Designing a nanobody against a VapC ribonuclease

How can a binder grip a surface where exposed strand backbone and hydrophobic side chains lie among charges of both signs? It has to cover the oily parts without leaving polar groups unpartnered. The target here is a VapC toxin family PIN domain ribonuclease from Candidatus Gribaldobacteria, and the binder is a nanobody. All structures and effects on binding are computational judgments from a structure prediction model, not measurements.

Target sequence: MEKIEKFLVDSDIIIDFLRGFQNSRDFLLGLKNKGTFFISVVSIVEIYSVKDIANSTKKQAVEDFFVAFETIVLDRELAKQAGAMRLKYQIPFADAIIAATAVSFGLTLITRNKKHFTGIDGLLIQSP

Starting nanobody: QVQLVETGGGLVQAGGSLRLSCAASGRTSSIRIMAWFRQAPGTEREFVALILKDGTTYYADSVKGRFVISRDNDKNMAYLQMNSLKSEDTAIYYCGALPYPLVNYARIARLIDYWGQGTQVTVSS

Predicted complex (target, then binder):
Amino acid sequence: MEKIEKFLVDSDIIIDFLRGFQNSRDFLLGLKNKGTFFISVVSIVEIYSVKDIANSTKKQAVEDFFVAFETIVLDRELAKQAGAMRLKYQIPFADAIIAATAVSFGLTLITRNKKHFTGIDGLLIQSP
Amino acid sequence: QVQLVETGGGLVQAGGSLRLSCAASGRTSSIRIMAWFRQAPGTEREFVALILKDGTTYYADSVKGRFVISRDNDKNMAYLQMNSLKSEDTAIYYCGALPYPLVNYARIARLIDYWGQGTQVTVSS
């Protein structure tokens, strides 16, 4: 039985995919068969905040892409863990939620912005 | 690590009732969802019911109105009350758990991180 990996995909990767960046597309397609994709509701906020979403074709492409994702909500327990991350590592609000989600549930974070997450205990990162 | 142990299976006549229990141990604070599945010989494991920490429940259509899932968060227990049992309900019943707070649980079978070893339920005519 093949081991199933669990990936948390950050908004920057999805935005790159939306904008047609080949490295991000190839990277995500290469991971699709290796495990389960997760996305945080905070990343959904960020994705739907870019101007590209006004384009109906790009919006539909993003929505079709999300069909394959499991969406993690921010419940009170996870929010407390994110607050602790933000306090300990002095990182931005959204980055703290992402880091806490990845660490709490054993997900490998897929992000272009490794520097934002440097030194966070227990956080596994892969980048395109 | 989380361990799950099912109890309460047995032989019961059609139309009868049975109550299954699932005890969780280990790092139980990570459990957000508890679920029941079943598997008859020669079939795939089939979703039966799930329950969230807040008491929200979902049921497979085949058991709706006959089965009731409940949980005791303090004891880390889940229960499946099975009423009006039919021969089709004969199966090994499995308890499963997962830690994620998700928007929906349509694909829960693939996401279950921890499974019990199962308890046999046999419904005779």

Residues are numbered sequentially along each chain, without an antibody numbering scheme. Every substitution is in the nanobody, and each round is compared with the current lead, initially the starting design.

Round 1. What does Y100W+P101R+L102I, in CDR3, do? Prediction: a large loss. In the lead, Y100 hydrogen-bonds to target K6 and lies against F38 and F105. P101 pairs its backbone with target V73 and contacts I72, V73, D75 and F105, while L102 rests on target I72. The variant cannot be placed reliably, and no one substitution can be blamed.

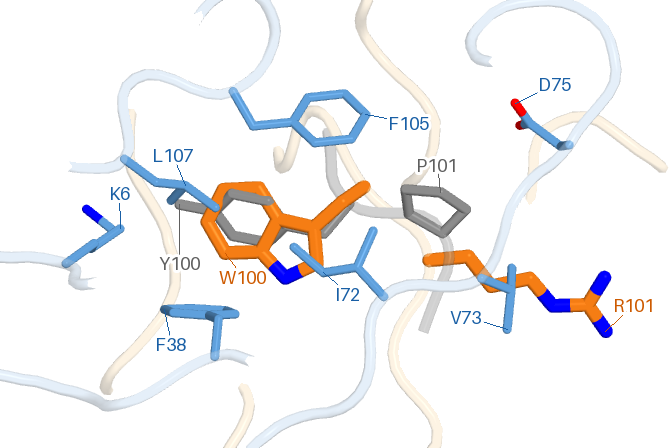
P101R and Y100W near target K6, F38, I72, V73, D75 and F105, with old side chains gray, new ones orange and target residues blue. Only one of the repeated predictions is pictured each time, with dashes for its possible hydrogen bonds; only those that persist from model to model count as bonds in the text.

Round 2. How does R32Y, in CDR1, fare? Prediction: it underperforms badly in silico. R32 forms salt bridges with target D75 and E77 and leans on F105. Tyrosine offers a ring but no positive charge, which probably explains why the model finds no convincing binding mode.

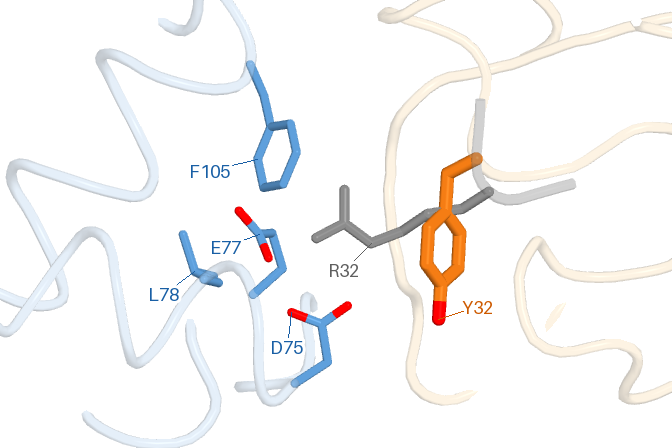
R32Y beside target D75, E77, L78 and F105.

Round 3. What follows from R107K, in CDR3? Prediction: affinity falls. R107 hydrogen-bonds to the backbone of target V67 and F69 and forms a salt bridge with E70. With lysine, the complex becomes uncertain. Charge alone seems insufficient, perhaps because arginine's broad guanidinium group can serve several acceptors at once.

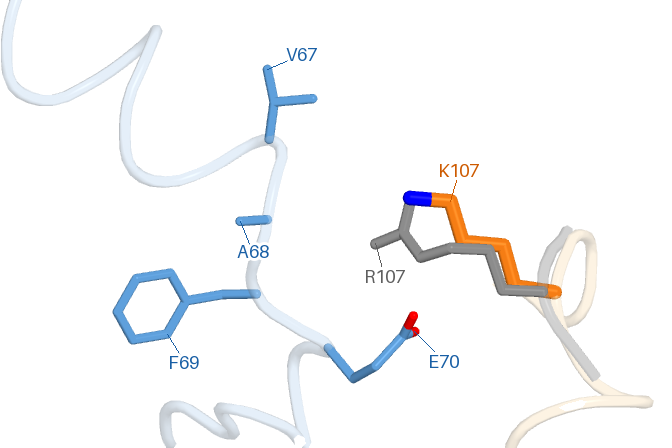
R107K beside target V67, A68, F69 and E70.

Round 4. What is the effect of V103E, in CDR3? Prediction: a gain, and the variant becomes the current lead. Glutamate keeps valine's backbone pairing and packing with target T71 and adds a hydrogen bond to it, a plausible source of the benefit. Its contact with target V73 goes. Elsewhere, nanobody P99 settles against target F105, and L102 eases away from target I72.

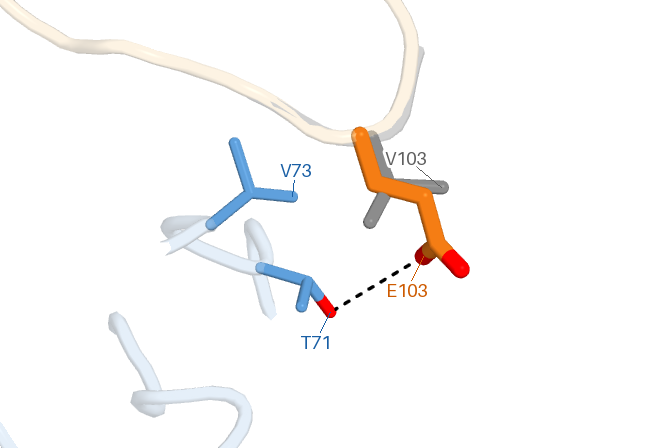
V103E beside target T71 and V73.

Round 5. How does P99Y+E103R+R107H, all in CDR3, compare? Prediction: affinity drops steeply, with no dependable model of the complex. The round replaces the proline on target F105, reverses the charge beside target T71 and removes the arginine that holds target V67, F69 and E70. Round 3 makes R107H a suspect, though it is not isolated.

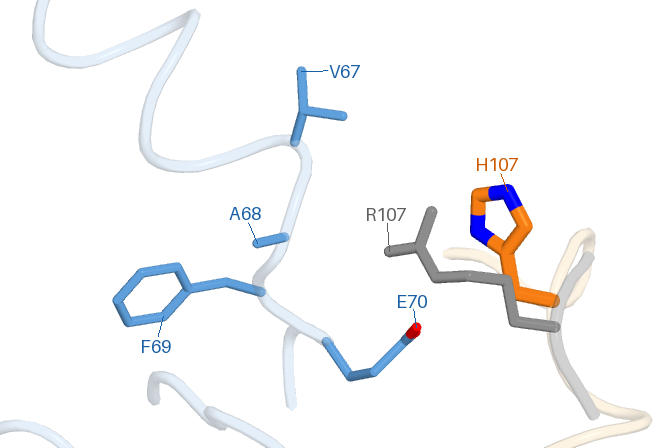
R107H beside target V67, A68, F69 and E70.

Round 6. What happens with P101H+L102Y+R107V, again in CDR3? Prediction: it falls far behind the lead in silico, and its placement is unresolved. P101 had lain along target I72, V73 and D75, while L102 only grazed the target. Valine cannot reproduce the side-chain hydrogen bonds or salt bridge of R107, which may matter whatever the new rings contribute.

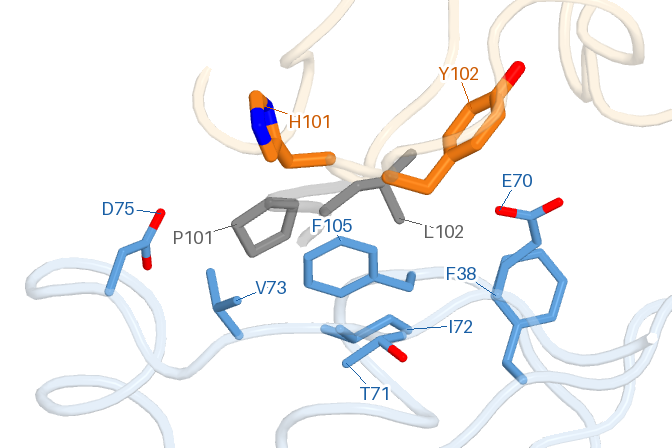
P101H and L102Y near target F38, T71, I72, V73, D75 and F105.

Round 7. What comes of R32H+P99T+Y100G, spanning CDR1 and CDR3? Prediction: a large loss, without a trustworthy pose. All three original residues contact target F105. Mostly neutral histidine is a poor partner for target D75 and E77, and glycine leaves nothing to cover target K6 and F38. Any of these changes could contribute.

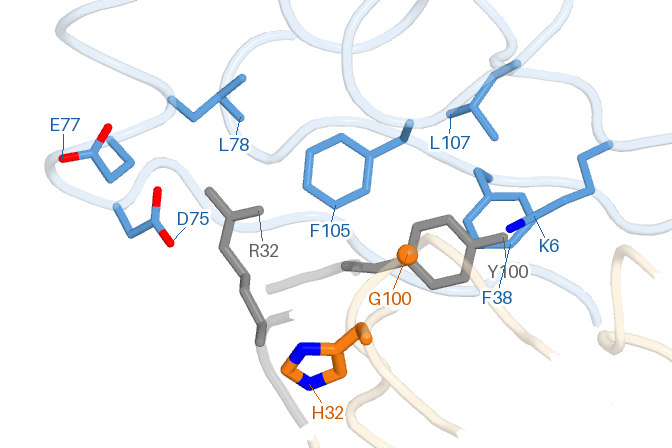
Y100G and R32H near target K6, F38, D75, E77 and F105.

Round 8. How does P99F, in CDR3, perform? Prediction: affinity is essentially unchanged, and the lead stays. Proline sits against target F105, whereas the larger phenylalanine only brushes it. That contact therefore appears dispensable.

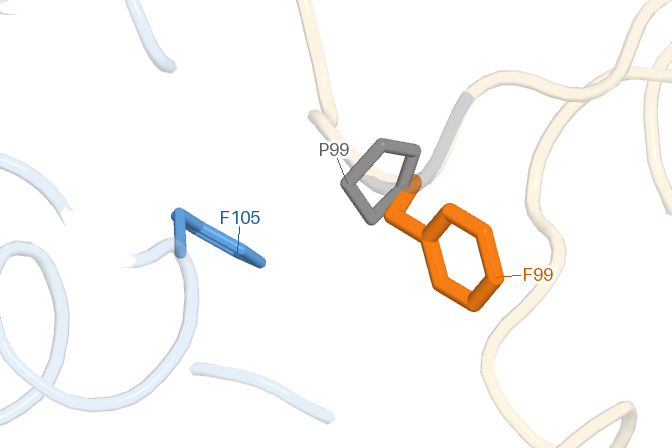
P99F beside target F105.

Round 9. What does D113E, late in CDR3, do? Prediction: affinity rises, and this becomes the current lead. Both acids form a salt bridge with target K6, and nanobody P99 now slips away from target F105. Glutamate's extra methylene may let the charges meet more comfortably, although the contacts alone do not explain the gain.

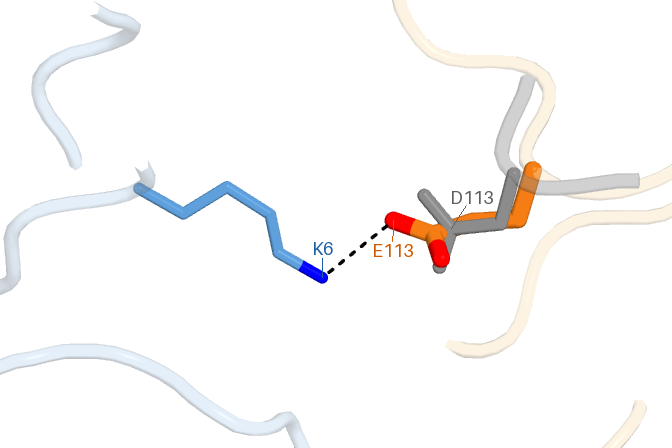
D113E beside target K6.

Round 10. How does I33V+P101Y+E103T, across CDR1 and CDR3, fare? Prediction: it outperforms the lead in silico, and all three substitutions carry forward. Neither residue at position 33 steadily touches the target. Y101 keeps the backbone bond to target V73 and packs against V73 and D75, giving up I72 and F105. T103 retains backbone pairing and packing with target T71 but loses glutamate's extra hydrogen bond, and nanobody L102 returns to target I72. The preserved backbone pairing may be why these side chains can change, but none earns individual credit.

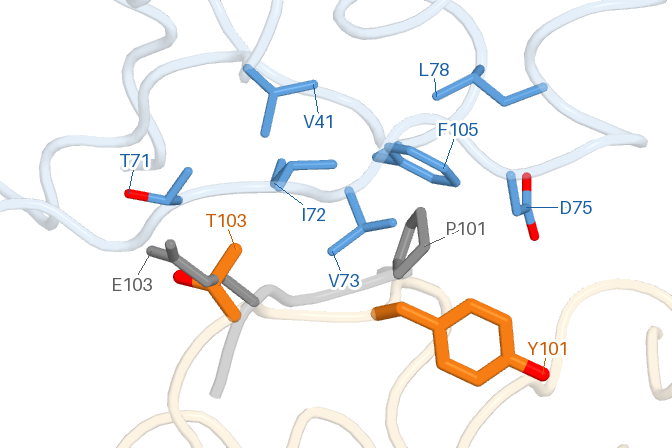
P101Y and E103T near target T71, I72, V73, D75 and F105.

Round 11. What follows from Y100F, in CDR3? Prediction: a loss. In the current lead, Y100 nestles against target F38, I72 and F105, and no longer hydrogen-bonds to K6. Phenylalanine keeps the two aromatic contacts but misses I72, suggesting that the hydroxyl helps fill the site or position the ring.

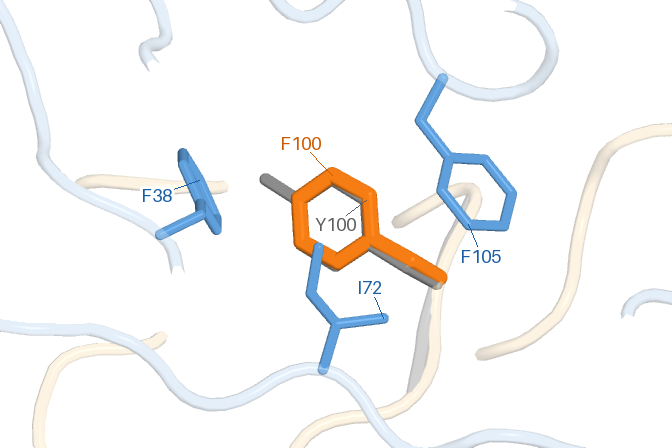
Y100F beside target F38, I72 and F105.

Round 12. What is the effect of N104W, in CDR3? Prediction: affinity falls sharply. Asparagine and tryptophan both merely skim target E70, so the contacts offer no explanation. The bulky indole might disturb the shape of the loop.

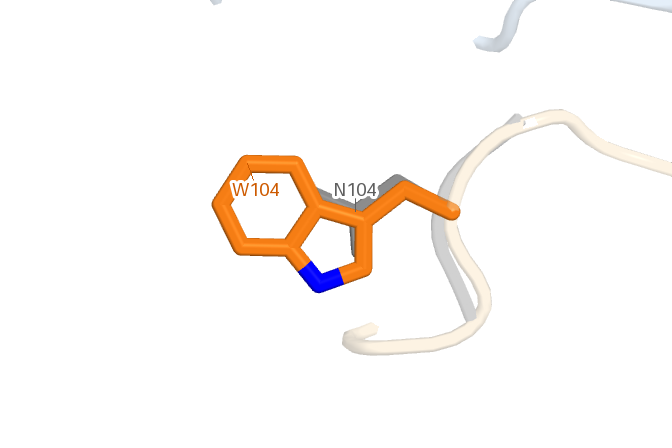
N104W, with no target residue close enough to be drawn.

Round 13. How does R32N+L102S+N104P, in CDR1 and CDR3, compare? Prediction: it underperforms heavily in silico and has no reliable placement. R32 had formed a salt bridge with target D75 and touched F105, and L102 had covered target I72. The replacements remove that charge and hydrophobic bulk, while proline constrains the backbone near target E70. Their effects cannot be separated here.

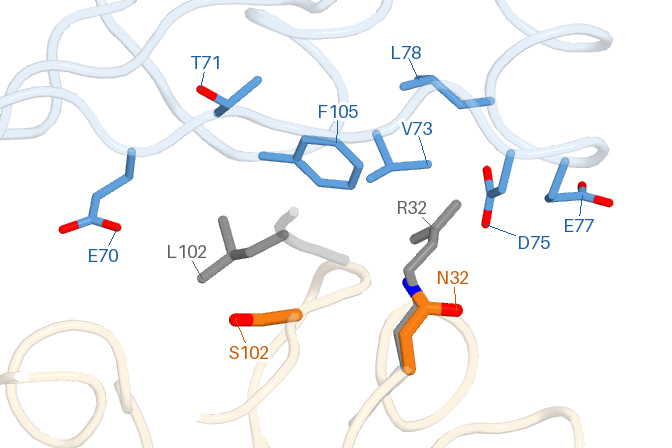
L102S and R32N, laid onto the earlier design's pose, near target T71, V73, D75, E77 and F105.

Round 14. What happens with P99R+L102T+I112V, all in CDR3? Prediction: a large loss, with the complex left uncertain. P99 hardly reaches target F105 and I112 has no steady target contact, so only L102, on target I72, is firmly engaged. Smaller, more polar threonine is a plausible cause, though the other two could alter the loop.

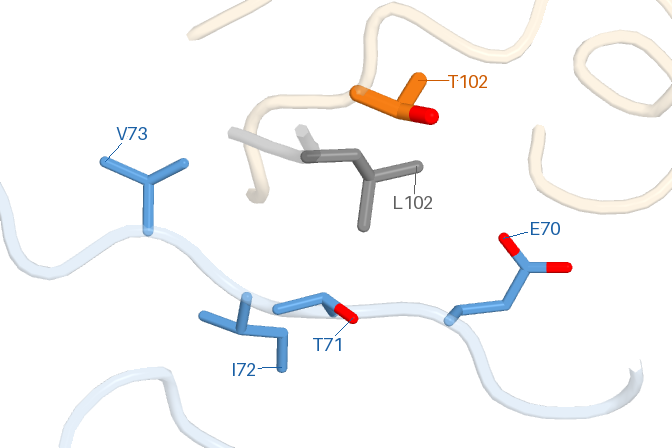
L102T, laid onto the earlier design's pose, near target E70, T71, I72 and V73.

Round 15. What does L102S do by itself? Prediction: affinity drops steeply. Serine cannot match leucine's hydrophobic contact with target I72, and no credible pose emerges. This substitution could suffice to explain round 13. Since L102 touched only lightly in the round 4 lead, it may also help shape CDR3.

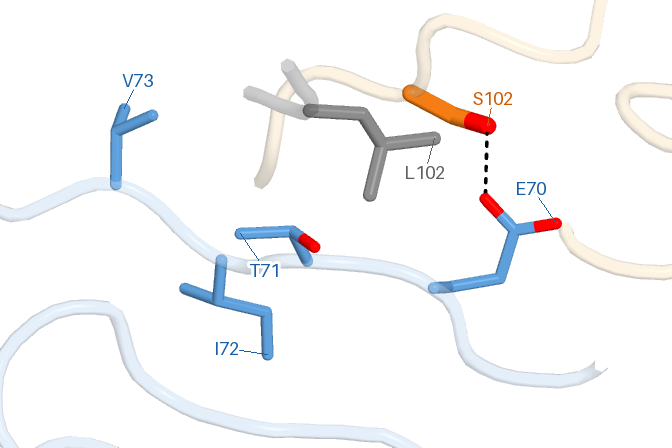
L102S beside target E70, T71, I72 and V73.

The best design overall is the round 10 lead, which differs from the start by I33V+P101Y+V103T+D113E. It shows a large predicted gain over the start, and its modelled interface is moderately confident.

Final nanobody: QVQLVETGGGLVQAGGSLRLSCAASGRTSSIRVMAWFRQAPGTEREFVALILKDGTTYYADSVKGRFVISRDNDKNMAYLQMNSLKSEDTAIYYCGALPYYLTNYARIARLIEYWGQGTQVTVSS

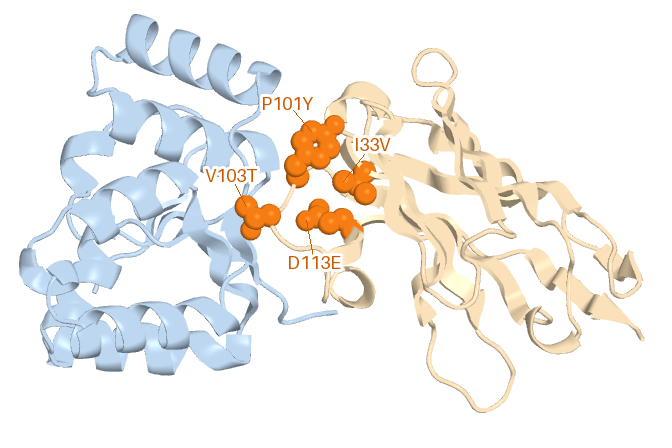
The final complex, with the target pale blue, the nanobody pale orange and side chains that differ from the start as orange spheres.

What does this target want from a binder? The predictions favor a CDR3 that pairs its backbone with target V73 and T71 through positions 101 and 103, where side chains have some freedom and the best design uses tyrosine and threonine. Hydrophobic contact comes from tyrosine at 100, against target F38, I72 and F105, and leucine at 102, on target I72.

Around this core, the predictions favor arginine at 32 for target D75, arginine at 107 for target E70 and the V67 and F69 backbone, and glutamate over aspartate at 113 for target K6. Nanobody L111 also rests on target E70 but is never varied. They disfavor replacing either arginine, even with lysine at 107, removing the hydroxyl at 100, putting a small polar residue at 102 and placing tryptophan at 104.